# Nanobody mutations at a strand of ribosomal protein bL21

A threonine sits in the middle of this site, on a strand whose backbone hydrogen-bonds directly to the backbone of the starting nanobody. It belongs to the target, bL21, a protein of the bacterial large ribosomal subunit. All structures and outcomes here come from computation, not from measurement.

Target sequence: MYAIIEAGGKQYKVSKDSVIDVEKLGCGPKDEITFDNVLLVANDNEVKIGAPFVLGAKVLAAVTRNFKGRKVLAFKFRRRKSSKSKKGHRQQLSRVKIKEIVLG

Starting nanobody (VHH): QVQLVESGGGLVQAGGSLRLSCAASGRTSSIFYMGWFRQAQGKEREFVATISRNDGRTYYTNSVKGRFTISRDDATNTVYLQMNSLKPEDTAIYYCAASNSYGSAGAYRPEFYNYWGQGTQVTVSS

This is the structural model for those sequences.
């Protein structure tokens, strides 16, 4: 069984025990959360497709870590062997482990 | 793990105003929605309003739009419902509710909410 969820404008294919990195959720490690924006749920026998969301479907998860991702620099700056340093922006992320996919 | 305490209910004449408060305590870091439901005598509990912590977006049932305003104080983990132009039909027990759900797909449904207060009575006399 897997689901496709939406978080932070991105989509993630998840199953039980999947680990994903999503945009910072604003909660701490060990917090339990629910992803309610479920676009699709699939198992061996059927696929439920949302319009746009599968109502009653939930994806239970636990936050394991909050961190800053790698610096993101414009590609053309990185290719110019420049002596100038450029301030990078690091995306703030939350790492979550999927505990359960629940159908309503 | 999360406790919700409502206050501000009471008796008011039609056309009047009340402000409900709900303070959340305990492990509130994963609470993404706080809102209000109500239950009139002999009726099912119905959605009133909710507010998202992350973007401040608000949602209202149609019968209260323009009259009720939900707001949140992040510093105190308190949500408020300002109820203006009250009607006898607004008479109900008002329940605070809180959710650890990140998305908003089901935010109008009671099943979306993990934690509930004990309720506060609002009575609007004609």
């Amino acid at each position: 069984m897997y689901a496709i969820i939406e978080a932070g404008g991105k989509q993630y294919k998840v199953s039980k025990d999947s680990v994903i990195d999503v945009e910072k959720l604003g909660c701490g490690p060990k917090d339990e959360i629910t992803f309610d924006n479920v676009l699709l749920v699939a198992n061996d026998n059927e696929v439920k497709i949302g319009a746009p969301f599968v109502l009653g479907a939930k994806v239970l998860a636990a936050v394991t870590r909050n961190f800053k991702g790698r610096k993101v620099l414009a590609f053309k700056f990185r290719r110019r062997k420049s002596s100038k340093s450029k301030k990078g922006h690091r995306q703030q992320l939350s790492r979550v482990k999927i505990k359960e996919i629940v159908l309503g | 793990q999360v406790q919700l305490v409502e206050s501000g209910g009471g008796l008011v004449q039609a056309g009047g105003s009340l402000r409900l408060s709900c303070a959340a305590s305990g492990r509130t870091s994963s609470i993404f929605y706080m809102g209000w439901f109500r239950q009139a005598q002999g009726k099912e509990r119905e959605f009133v309003a909710t507010i998202s912590r992350n973007d401040g977006r608000t949602y209202y049932t149609n019968s209260v739009k323009g009259r009720f305003t939900i707001s949140r104080d992040d510093a105190t983990n308190t949500v408020y419902l300002q109820m203006n132009s009250l009607k006898p039909e607004d008479t109900a027990i008002y329940y605070c509710a809180a959710s650890n759900s990140y998305g908003s797909a089901g935010a109008y449904r009671p099943e979306f909410y993990n934690y509930w207060g004990q309720g506060t009575q609002v009575t609007v006399s004609s």

Residues are numbered sequentially along each chain, not by an antibody scheme. The threonine is target T34, and the binder's CDR3 runs past it, following the target from E32 to N37. CDR1 meets target D31 and a hydrophobic patch formed by L25, C27 and I33, while CDR2 reaches the backbone of target G26. Each design makes one binder mutation in the running best, which is initially the starting nanobody.

## Design 1: G103K

G103K, in CDR3, brings a large predicted loss. The glycine only grazes target T34, D36 and N37, yet with lysine the nanobody cannot be placed reliably on the target. The loop may need glycine's small size or its unusual backbone freedom here. The starting nanobody remains the running best.

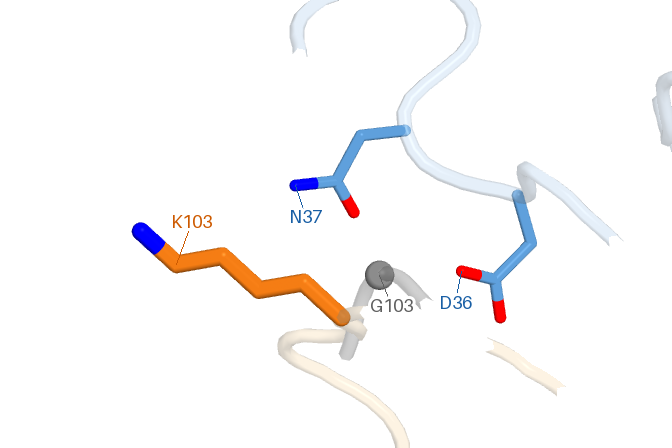
G103K near target D36 and N37, with the old side chain in gray, the new one in orange and target residues in blue. These views use one predicted model apiece and draw its polar contacts as dashes; a bond that most other predictions lack is treated as absent in the text.

## Design 2: N100S

With N100S in CDR3, predicted affinity falls. The asparagine hydrogen-bonds to target T34 and the backbone of E32, and rests against I33. Serine keeps only the backbone pairing with T34, probably because it is too short for the rest. A new hydrogen bond from binder R27 to the backbone of target P29 does not compensate, and N100 stays.

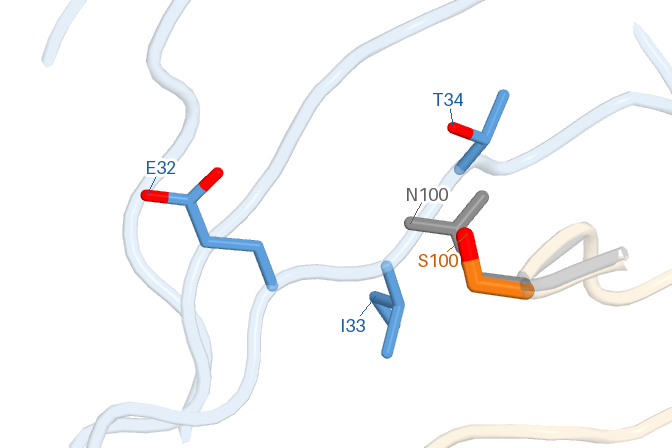
N100S beside target E32, I33 and T34.

## Design 3: S101G

S101G, in CDR3, gives a predicted gain and becomes the running best. The serine lies lightly against target T34 and D36, and glycine only brushes T34. Elsewhere, binder R27 gains a hydrogen bond to the backbone of target P29, while the backbone of binder E111 loses one to target K58. These exchanges do not clearly explain the gain, though glycine may let its neighbors settle more easily along the strand.

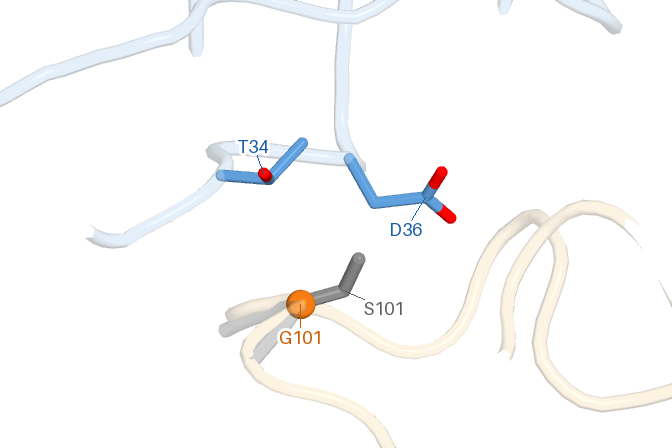
S101G with target T34 and D36.

## Design 4: F32L

Predicted affinity falls steeply with F32L in CDR1. Phenylalanine covers target L25, C27 and I33, whereas leucine reaches only C27. The surroundings shift too: binder R53 and Y102 gain contacts, while binder R27, N100 and A105 lose some. Hydrophobicity alone seems insufficient, and the broad ring is probably what spans this patch. F32 is retained.

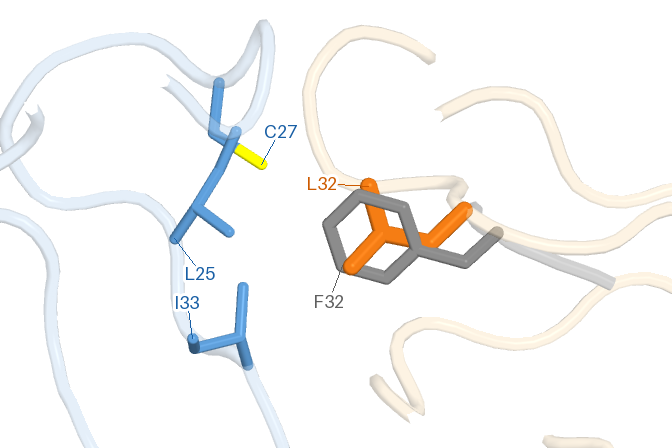
F32L beside target L25, C27 and I33.

## Design 5: S104N

S104N, in CDR3, leaves predicted affinity about level. Both residues hydrogen-bond to target N37 through their backbone, and asparagine adds a side-chain bond to the same partner. That bond brings no evident benefit in this design, perhaps because polar groups must give up water to pair. The running best still carries S101G alone.

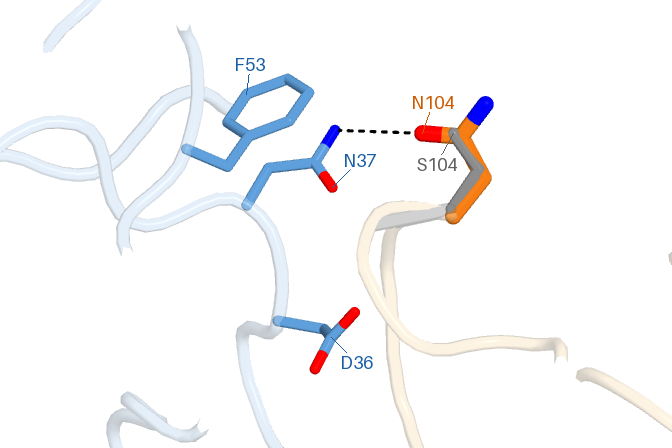
S104N near target D36, N37 and F53.

## Design 6: Y102D

A large predicted loss follows Y102D in CDR3. Tyrosine lies against target A7, L25 and F35, while its backbone pairs with target T34 and D36. Aspartate yields no dependable model of the complex. A short, charged side chain is probably unable to fill this hydrophobic spot and costly to bury there, and the mutation is dropped.

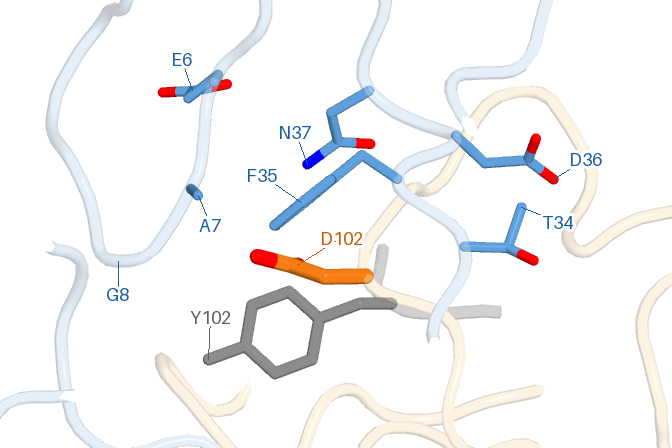
Y102D among target A7, G8, T34, F35 and D36.

## Design 7: G106R

G106R, in CDR3, makes predicted affinity fall sharply. Glycine's backbone hydrogen bond to target D36 gives way to a contact between arginine and target L55, and binder R27 loses its bond to target P29. The long side chain may push the loop off the strand, and it forms no salt bridge with the nearby aspartate. G106 stays.

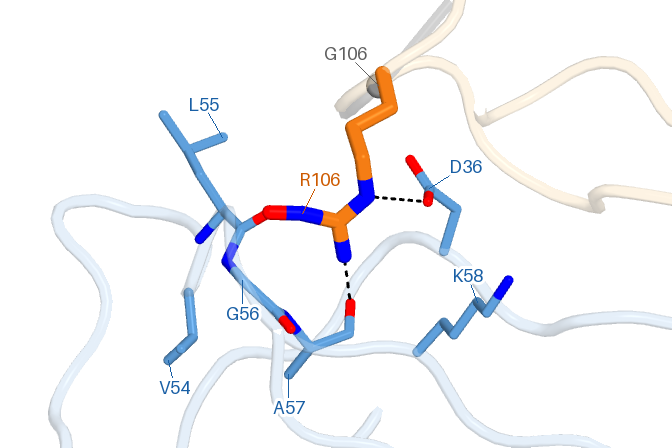
G106R with target D36, L55, G56 and K58.

## Design 8: G103A

G103A produces a large predicted loss and is not kept. Glycine makes only glancing contact with target D36 and N37, but adding just a methyl group leaves the binding arrangement uncertain. Since alanine and lysine both fare badly, charge is unlikely to be the main cause. A tight space or a backbone shape that favors glycine would fit both results.

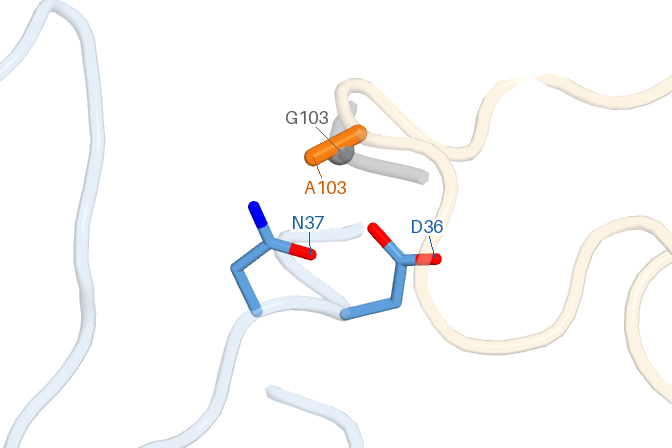
G103A next to target D36 and N37.

## Design 9: A105Y

Predicted affinity falls with A105Y in CDR3. Alanine nestles against target D36, N37 and F53, with backbone hydrogen bonds to D36 and N37. Tyrosine contacts target F53 and L55 but gives up those bonds, and binder S104 loses its own to N37. Although binder S30 picks up target C27, the ring seems to displace the loop from more useful contacts. A105 is retained.

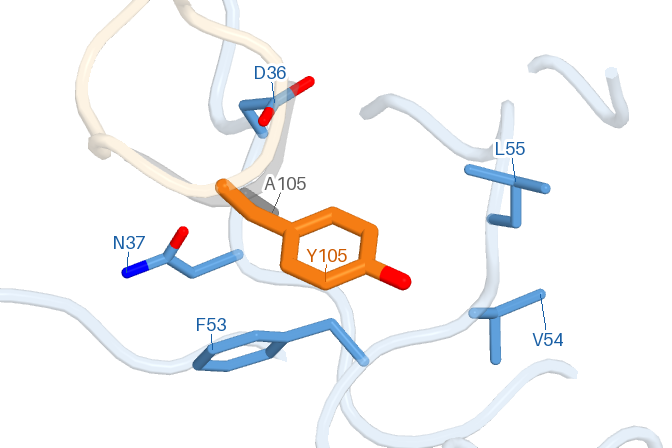
A105Y among target D36, N37, F53 and L55.

## Design 10: A107V

With A107V in CDR3, predicted affinity rises. Alanine scarcely reaches target D36, and valine has no consistent contact with the target, so direct contacts do not explain the gain. The branched side chain might steady the loop's shape. The running best now carries S101G and A107V.

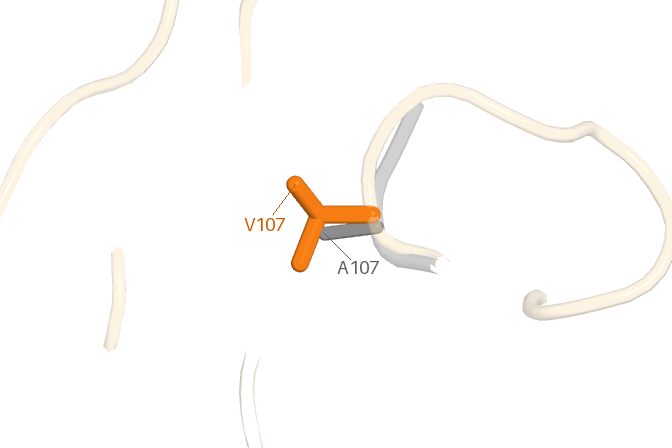
A107V, with no target residue close enough to be drawn.

## Design 11: S104N

S104N, now made alongside S101G and A107V, gives a predicted gain and joins the running best. As in design 5, the backbone bond to target N37 persists and the side chain adds its own. The two backgrounds differ only by A107V, so the value of this bond may depend on how the loop is held. The contacts alone do not distinguish the two outcomes.

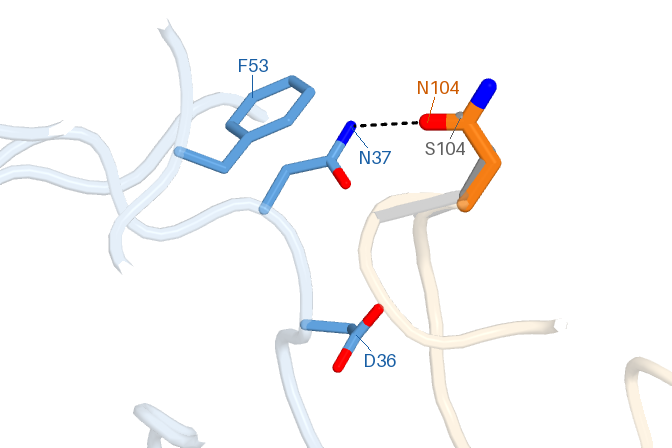
S104N beside target D36, N37 and F53.

## Design 12: Y102E

Y102E causes a large predicted loss. In place of tyrosine's fit against target A7, L25 and F35, glutamate gives no trustworthy bound structure. It is longer than aspartate but just as charged, which supports the inference that this surface is a poor home for an acid. Y102 stays.

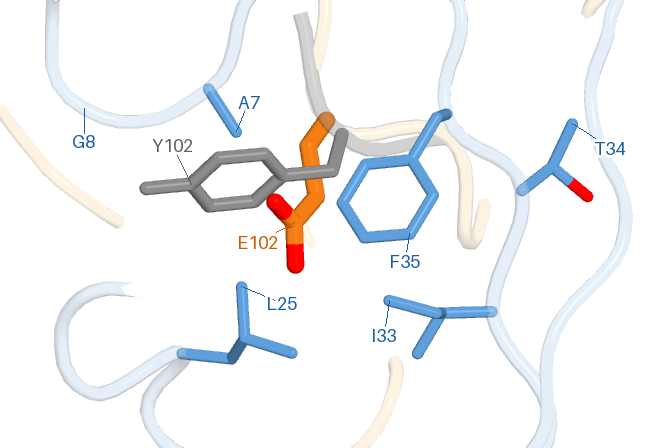
Y102E laid onto the earlier design's pose, with target A7, L25, T34 and F35.

## Design 13: G106A

With G106A, predicted affinity falls, and the running best is unchanged. Alanine keeps the backbone hydrogen bond to target D36, so no lost contact accounts for the result. Taken with the larger loss for arginine, it suggests that a side chain here strains or crowds the loop, the more so when it is bulky.

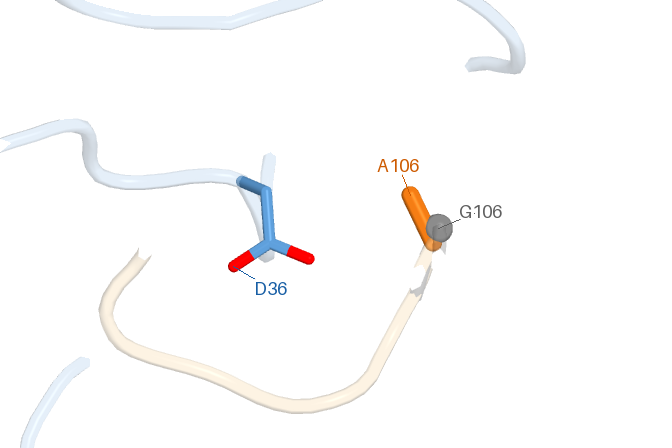
G106A next to target D36.

## Design 14: F32S

Predicted affinity falls a long way with F32S. In the running best, the ring lies on target L25 and I33, and with serine the nanobody has no well-defined position. A small polar group presumably leaves this patch uncovered, in line with the loss seen for leucine. Phenylalanine is kept.

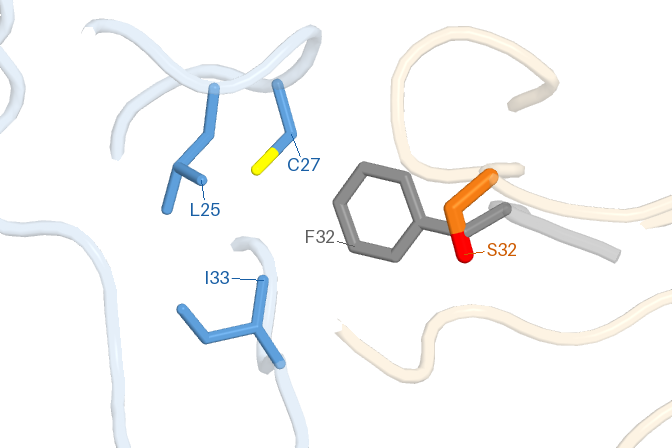
F32S near target L25, C27 and I33.

## Design 15: N100Y

N100Y results in a large predicted loss and is set aside. Asparagine fits closely along target E32, I33 and T34, whereas tyrosine gives no reliable complex. The ring is probably too bulky for a position so near the target's backbone, and it cannot reproduce the amide's hydrogen bonds.

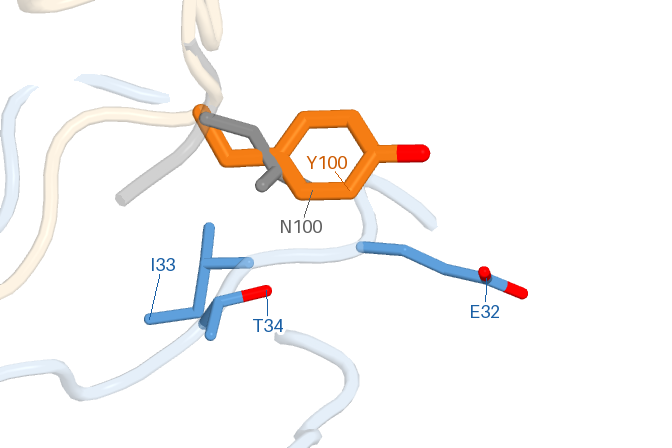
N100Y laid onto the earlier design's pose, beside target E32, I33 and T34.

## Design 16: S30A

Predicted affinity is essentially unchanged by S30A in CDR1. Serine rests on target D31, and alanine keeps that contact while also reaching target C27. The hydroxyl appears dispensable, and the added contact seems worth little. The running best keeps serine.

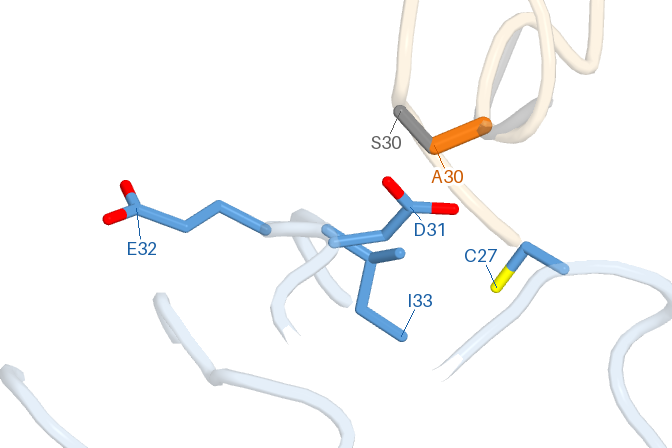
S30A with target C27, D31, E32 and I33.

## Design 17: N100D

N100D leads to a large predicted loss and is not carried forward. Asparagine hydrogen-bonds to target T34 and the backbone of E32, but aspartate, despite a nearly identical shape, leaves the complex unresolved. It lacks the amide's hydrogen-bond donor and brings a negative charge near target D31 and E32. Either could matter, and serine, tyrosine and aspartate together point to a need for a compact, neutral amide.

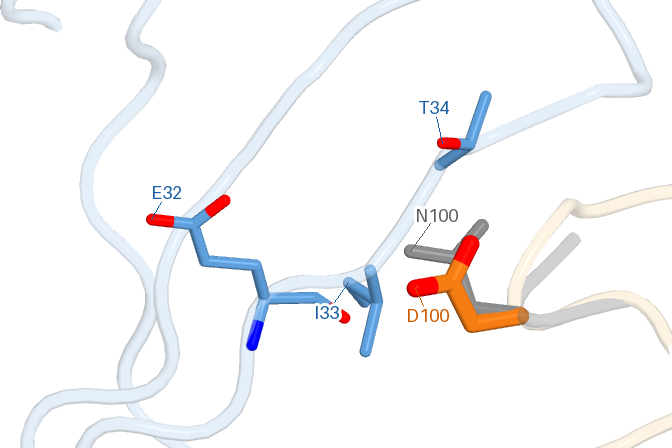
N100D laid onto the earlier design's pose, near target E32, I33 and T34.

## The overall best: S101G, S104N and A107V

Design 11 is the overall best, with a large predicted gain over the start and a confidently modelled interface. All three of its mutations lie in CDR3.

Final sequence: QVQLVESGGGLVQAGGSLRLSCAASGRTSSIFYMGWFRQAQGKEREFVATISRNDGRTYYTNSVKGRFTISRDDATNTVYLQMNSLKPEDTAIYYCAASNGYGNAGVYRPEFYNYWGQGTQVTVSS

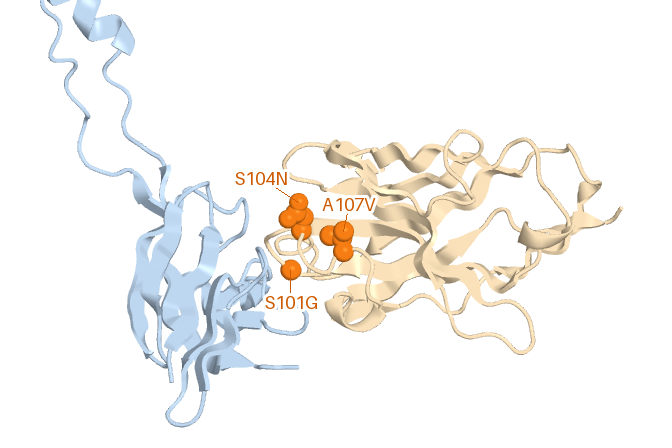
The whole final complex, with the target in pale blue, the binder in pale orange and the side chains that differ from the start as orange spheres.

## What this target wants from a binder

The predictions favor a CDR3 that lays its backbone along target T34, D36 and N37, supported by aromatic side chains on the adjoining hydrophobic surface. Binder F32 covers target L25 and I33, and binder Y102 covers target A7, L25 and F35. Binder N100 supplies a neutral amide for target E32 and T34. Binder R27 and S29 also engage target D31, and binder R53 and F112 meet target G26 and D36 respectively, but their importance is untested.

Within the binder's loop, the predictions favor glycine at 101, 103 and 106 and a small side chain, alanine, at 105. They also favor valine at 107 and, with that valine present, asparagine at 104 facing target N37. Binder position 30 accepts serine or alanine about equally.

The binder changes to avoid, on these predictions, are a smaller, nonaromatic residue at 32, an acid at 100 or 102, shrinking or enlarging the side chain at 100, and added bulk at 103, 105 or 106.